# An antibody Fv against a fibronectin type-III domain protein

The target is a fibronectin type-III domain-containing protein from Verrucomicrobiota, possibly a single domain of it.

Target sequence: MLDLSISGDQVYVNWGWQGYSAFLDQCELQVDRADSKGFVMLAIDTTPGYTDTQPFPSAPAKWTYQAIYRVADNRVGQWSNAVSIAVGV

Its site centres on the loop from W15 to L24, flanked by strand residues D3, N14 and D25.

Starting Fv: VH: QVHLVQSGSELKKPGASVKVSCKASGYTDTNYEIKWVRQAPGQGLEWMGWIDSFGGERAYAQGFTGRFVFSLDTSVDTAFLEISSLKTEDTGIYYCATHLRSSDSSSSRDREIFTVWGRGTLVTVSS VL: QSVLTQPPSASGTPGQSVNISCSGSSSNIGIMGVYWYQQLPGTAPKLLIYRNNKRSSGVPDRFSGSKSDTSASLAISGLRSEDEADYYCATYDLSLQIELFGGGTKLTVL

Predicted starting complex, target first:
Amino acid sequence: MLDLSISGDQVYVNWGWQGYSAFLDQCELQVDRADSKGFVMLAIDTTPGYTDTQPFPSAPAKWTYQAIYRVADNRVGQWSNAVSIAVGV
Amino acid sequence: QVHLVQSGSELKKPGASVKVSCKASGYTDTNYEIKWVRQAPGQGLEWMGWIDSFGGERAYAQGFTGRFVFSLDTSVDTAFLEISSLKTEDTGIYYCATHLRSSDSSSSRDREIFTVWGRGTLVTVSS
Amino acid sequence: QSVLTQPPSASGTPGQSVNISCSGSSSNIGIMGVYWYQQLPGTAPKLLIYRNNKRSSGVPDRFSGSKSDTSASLAISGLRSEDEADYYCATYDLSLQIELFGGGTKLTVL
């Protein structure tokens, strides 16, 4: 599960280990910035929370995030539900 | 240092309810998890499930999806286990535990893992 | 009962070595690795080994862990009377989406 917020003109991506912290190595975060490129790599994160430093566009847009856990550089389990946040303006 | 302090032992009759507390202190991260573990007399350890501070998510292992309820009060960092409609087979020691990760090691899986346990709460259900 | 299989008991004499096995599957130990806990009588469990073979802080180096495919082993060398305890392997099962304990092994030091 992802929880998105705006902090200091940036998107903050909050995530948790969902009870599996001792067994997982990383969380892979991806973002679709509504730029026709689809989901792209944002980060491989090892502690909950990530600030997306991409500047907001001058026009309103919807950025969508998803995540998957990793063990030994392999994805495990399923992708999270995609979660969106309005940016710009 | 993280510490888990559990409430004292309980003696109950079948059909009653019990609420065990687990107060956490010393957390430096806002996202943490509390695991619950049961140990019946003379038996092994069983993971009951978990609750976390992220969105109040929780999950129960098979066999613990009915009369067992986890809750968390983040204002005082206290997790609770409530068991309703107590049965004599609910007798046992109930532990809370948390797994902690050292600050990140961006390059590897060499992160140190710690497991902190409460001392356990004995719940006795007897006619 | 337990998805992780441990022998129910093990024994040794002071100064010897003992191995405690833990058998799992490709959906748990094979992917997620193994943890080992020691439980002395009347006390809460204590983490000995995390991530297959890494000793928790403060654990003597006579305790060691290993993993091969879907099985794991806890080795205790230089056995001492204070090592008499119950030992549990633990992991997470990806298919069942639950944490698991093995059934535990009672170690007796004769």

Numbering is sequential along each chain, not by an antibody scheme. Every structure, gain, loss and tie here is computed rather than measured. Each variant is compared with its parent, the best design so far.

## The edges of the site

Heavy-chain F54W changes a CDR-H2 ring lying against target M1, D3 and N14 to G16. The predicted interaction is unaffected. Tryptophan rests on target P48 instead, apparently an even trade.

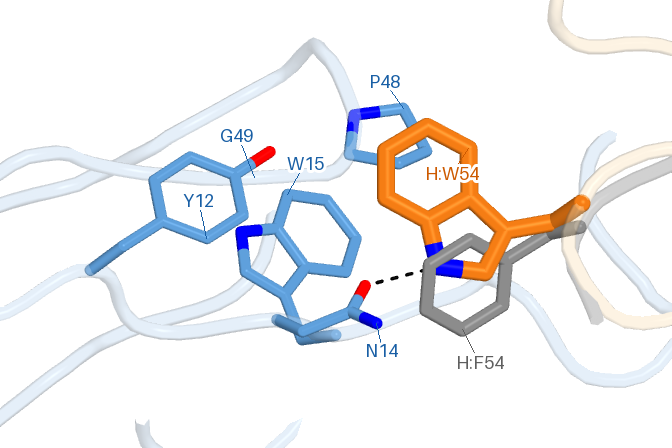
Heavy-chain F54W near target N14, W15 and P48, with the old binder overlaid on the new pose: old side chain gray, new orange, target residues blue. Dashes in these pictures mark polar contacts in a single prediction; a bond that most other predictions lack is treated as absent in the text.

Heavy-chain D104G removes a hydrogen bond to target T46, while light-chain Q97G removes a side chain grazing target Y20. The modelled bond with the target is about as strong as the parent's. Both glycines make only glancing contact, suggesting that the T46 hydrogen bond is dispensable.

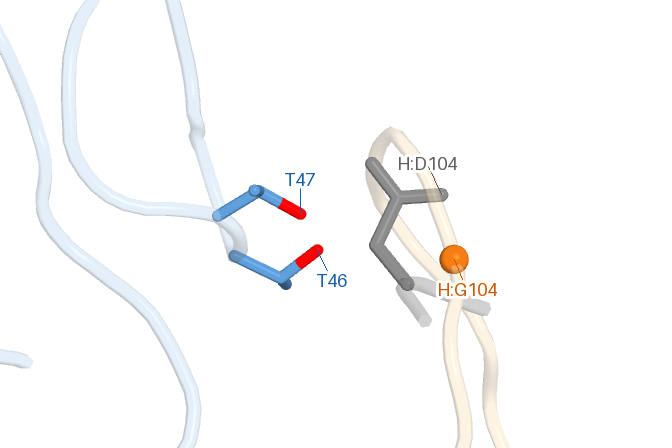
Heavy-chain D104G beside target T46 and T47.

Heavy-chain F54R replaces the CDR-H2 ring again, alongside light-chain L94R, where leucine touches target V76. The variant shows unchanged predicted binding. R54 hydrogen-bonds to target N14 and the W15 backbone, perhaps offsetting lost packing, while R94 only skims the surface.

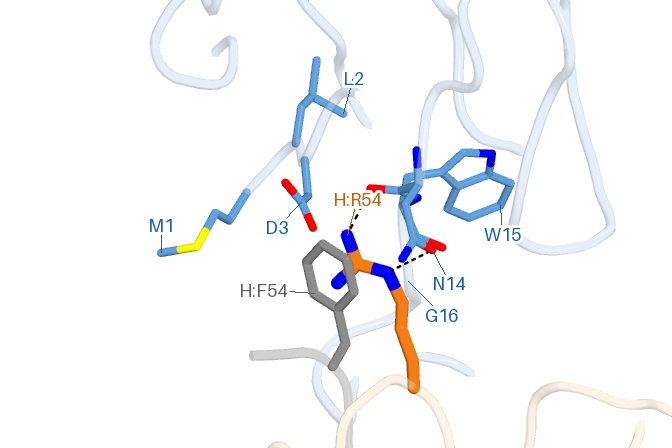
Heavy-chain F54R near target D3, N14 and W15.

## Around target G19 and S21

Heavy-chain E33P removes a glutamate that hydrogen-bonds to target S21 and the G19 backbone. Predicted affinity is similar to the parent's. The pose is too uncertain to explain why, and the starting design remains the parent.

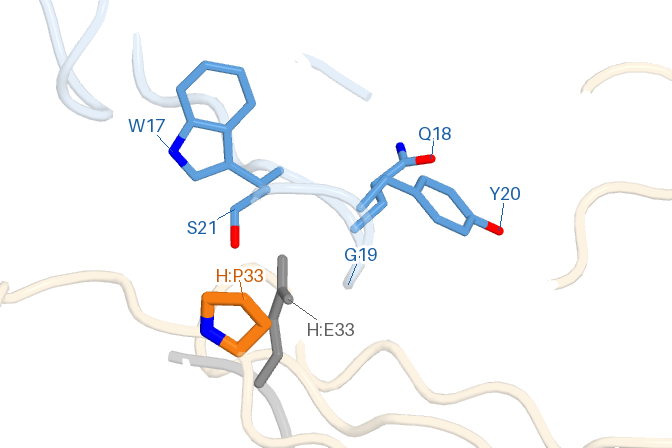
Heavy-chain E33P near target G19 and S21.

Heavy-chain E33A trims the same glutamate to a methyl group. Binding is predicted to improve, making this the new parent. Alanine just brushes target G19 and heavy-chain K35 loses its bond there, but heavy-chain W50 and D52 gain hydrogen bonds to the target's Q18 backbone. A small residue may let the loop settle against CDR-H2 without burying a charge; proline, with its constrained backbone, brings no such gain.

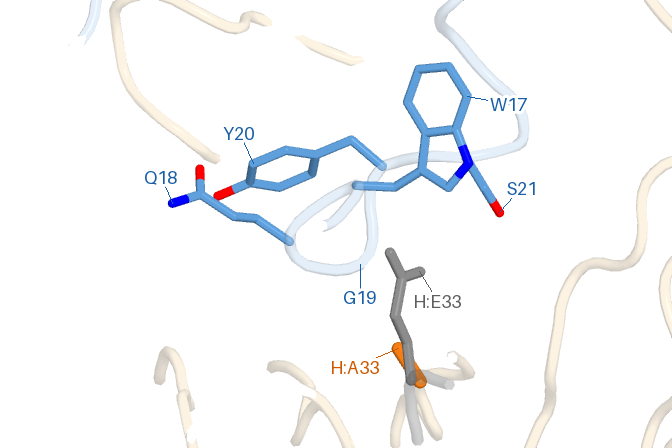
Heavy-chain E33A facing target Q18 to S21.

Heavy-chain A33Q lengthens that side chain again, together with light-chain T91P, where threonine grazes target F23. The pair renders the binder far less potent in the prediction. No reliable pose emerges, and either change could be responsible.

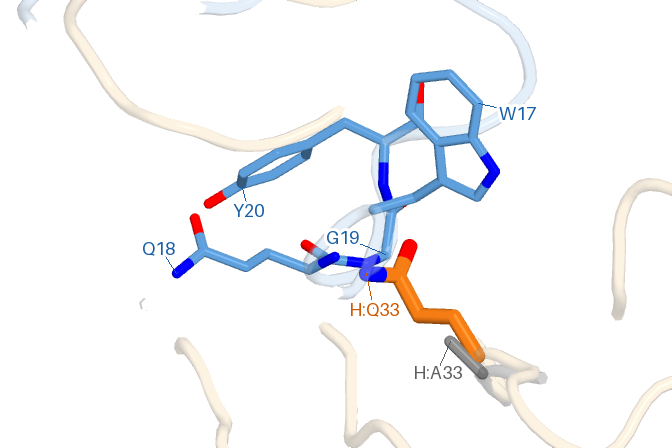
Heavy-chain A33Q near target Q18 and G19, with the variant overlaid on the earlier design's pose.

## Around target A22 and F23

Heavy-chain H99D replaces a CDR-H3 histidine resting against target A22. The predicted interaction benefits, and the change is carried forward. D99 keeps the A22 contact and adds a backbone hydrogen bond to target S21, although heavy-chain D52 loses its bond to Q18. The shorter side chain may allow a closer approach.

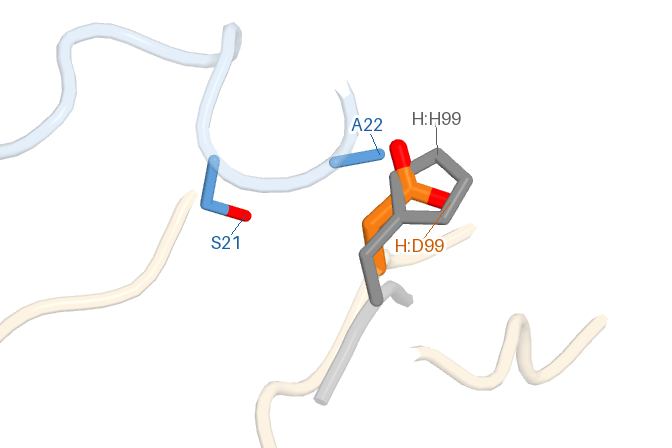
Heavy-chain H99D beside target S21 and A22.

Heavy-chain S107A changes a serine with no persistent target contact. The computed bond with the target is as strong as in the parent. Alanine only brushes target Q26 and T46, probably too lightly to matter.

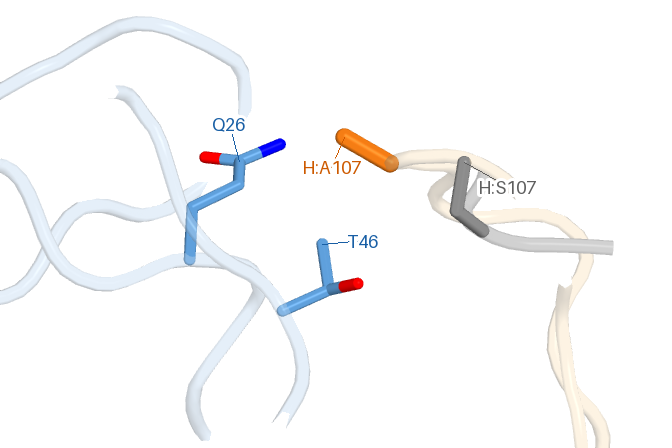
Heavy-chain S107A near target Q26 and T46.

Light-chain T91F puts a large ring in place of the threonine at the fringe of target F23. The variant shows much poorer predicted binding. Its pose is unreliable, but the ring plausibly crowds the space beside F23 or disturbs CDR-L3.

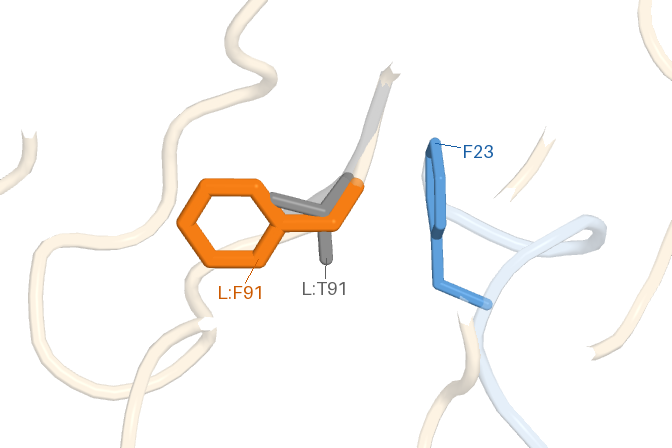
Light-chain T91F beside target F23, with the variant overlaid on the earlier design's pose.

Heavy-chain G55M adds a side chain where glycine skims target M1, and light-chain M32V shortens a residue touching target F23 and V71. Predicted affinity is higher, and both changes enter the parent. M55 lies against target D3, V32 keeps F23 but loses V71, and light-chain Q97 gains a backbone hydrogen bond to target Y20. The added CDR-H2 packing may help, though neither change is tested alone.

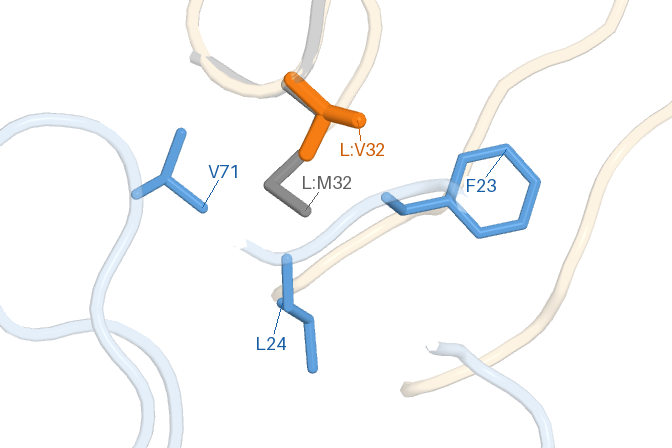
Light-chain M32V near target F23, L24 and V71.

## CDR-H3 and target D25

Heavy-chain R111K changes a residue with no lasting target contact, while light-chain R51Q removes a salt bridge to target D25. Binding is expected to persist unchanged. K111 now pairs with D25 and hydrogen-bonds to the target's L24 backbone, while Q51 hardly reaches D25 and heavy-chain D99 loses its S21 bond. One positive charge seems to stand in for another.

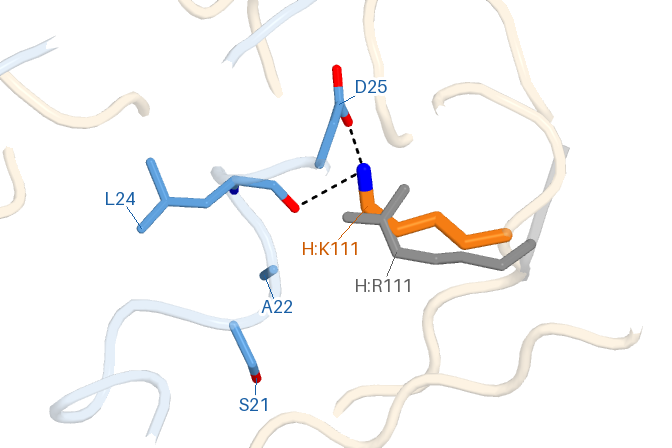
Heavy-chain R111K near target L24 and D25.

Heavy-chain D99H reverses the earlier change beside target S21 and A22, and heavy-chain R109P replaces an arginine lying against target D25 and A72. Together they render the binder less potent in the model. The S21 backbone bond disappears and P109 only grazes D25. This fits the earlier preference for aspartate, although proline may contribute.

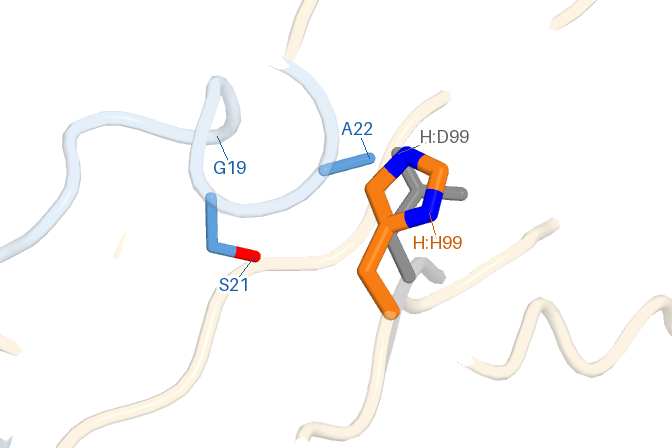
Heavy-chain D99H near target S21 and A22.

Heavy-chain I113P replaces another side chain touching target A22. The predicted interaction suffers. Proline still touches A22 and hydrogen bonds even appear elsewhere, so the contacts do not explain the loss. Proline may strain the base of CDR-H3.

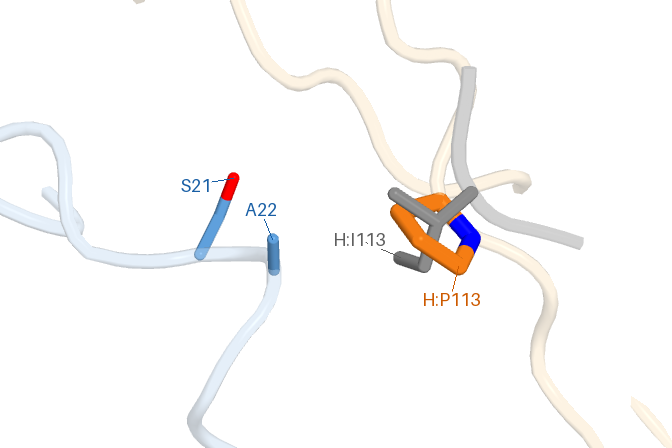
Heavy-chain I113P beside target S21 and A22.

## The aromatic contacts and CDR-H1

Heavy-chain W50Y shrinks a ring that covers target Q18 to Y20 and hydrogen-bonds to Y20 and the Q18 backbone; light-chain T91L enlarges the threonine beside target F23. The modelled bond with the target is far weaker than in the parent. No dependable pose results. Every variant replacing T91 fares much worse, so W50Y cannot be judged separately.

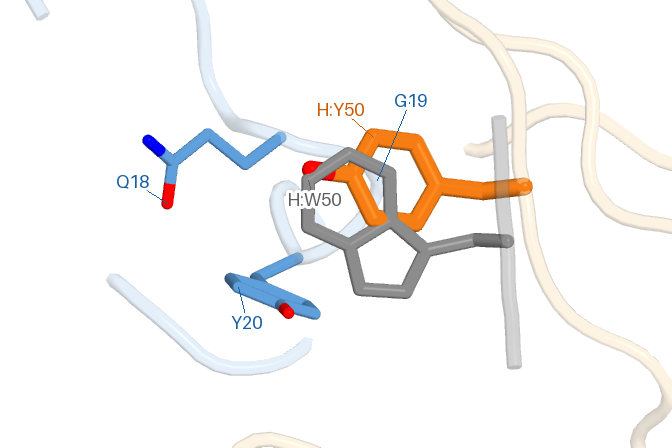
Heavy-chain W50Y against target Q18, G19 and Y20.

Heavy-chain R111L replaces the arginine that lacks a stable target contact, and light-chain V32F enlarges the valine on target F23. The variant shows better predicted binding and becomes the parent. L111 stays off the target, while F32 touches both F23 and V71. Light-chain R51 gains hydrogen bonds to the target's A22 and L24 backbone, though a few heavy-chain contacts lapse. Fuller cover of the hydrophobic patch is a plausible reason, but an indirect effect of L111 remains possible.

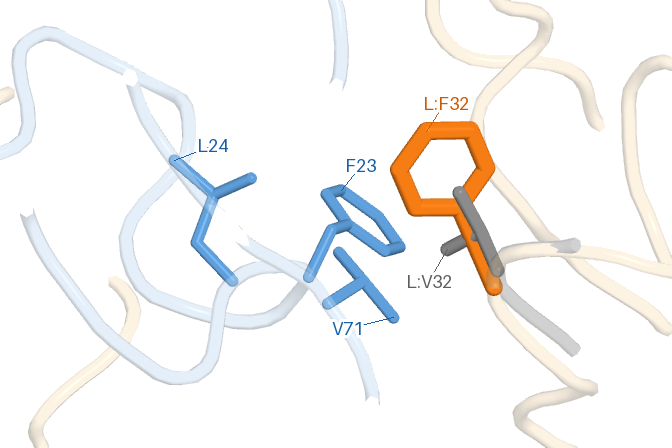
Light-chain V32F near target F23, L24 and V71.

Heavy-chain T30D adds a charge at a CDR-H1 position with no regular target contact. Predicted affinity is similar. Aspartate also stays clear of the target, which likely explains the tie, and the parent stands.

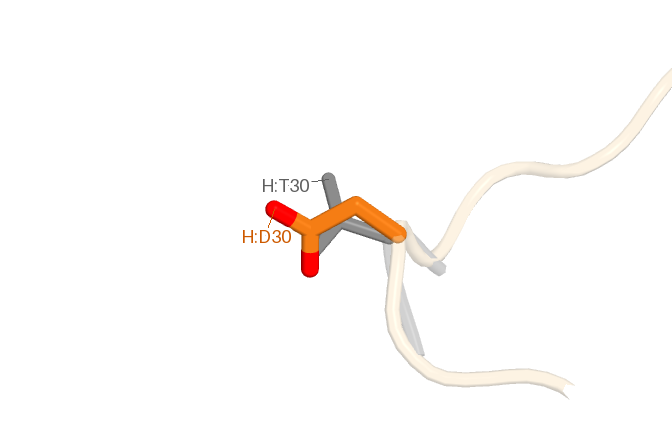
Heavy-chain T30D, with no target residue close enough to draw.

## The whole interface

The best design carries heavy-chain E33A, G55M, H99D and R111L, plus light-chain M32F, reached through valine. Its predicted binding is far better than the starting design's, with moderate confidence in the interface.

Final Fv: VH: QVHLVQSGSELKKPGASVKVSCKASGYTDTNYAIKWVRQAPGQGLEWMGWIDSFMGERAYAQGFTGRFVFSLDTSVDTAFLEISSLKTEDTGIYYCATDLRSSDSSSSRDLEIFTVWGRGTLVTVSS VL: QSVLTQPPSASGTPGQSVNISCSGSSSNIGIFGVYWYQQLPGTAPKLLIYRNNKRSSGVPDRFSGSKSDTSASLAISGLRSEDEADYYCATYDLSLQIELFGGGTKLTVL

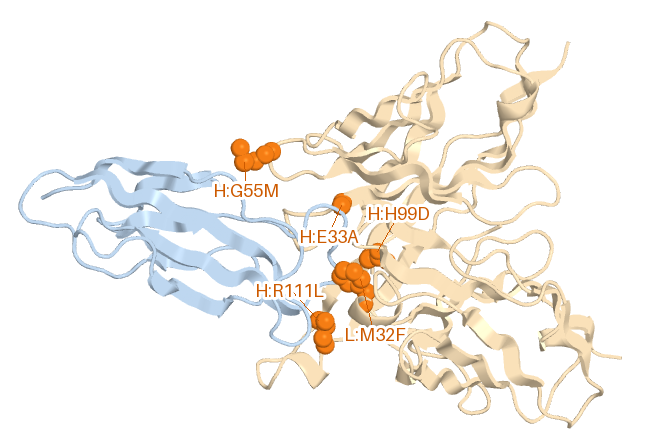
The final complex, with the target pale blue, the binder pale orange and side chains that differ from the start as orange spheres.

The predictions favor a close fit around target Q18 to L24. On the heavy chain, that means alanine at 33 opposite G19, and aspartate at 99 and isoleucine at 113 beside A22. Heavy-chain W50 covers Q18 to Y20 and R101 bonds to the loop's backbone, though neither is tested alone. At the edge, heavy-chain M55 reaches target M1, while position 54 tolerates other large side chains.

On the light chain, the predictions favor aromatic F32, Y35 and Y92 around target F23, and a positive partner for target D25, here R51. They argue against replacing light-chain T91, especially with a bulky residue, and against proline at heavy-chain 113. Changes at heavy-chain 30, 104 and 107 offer no predicted gain.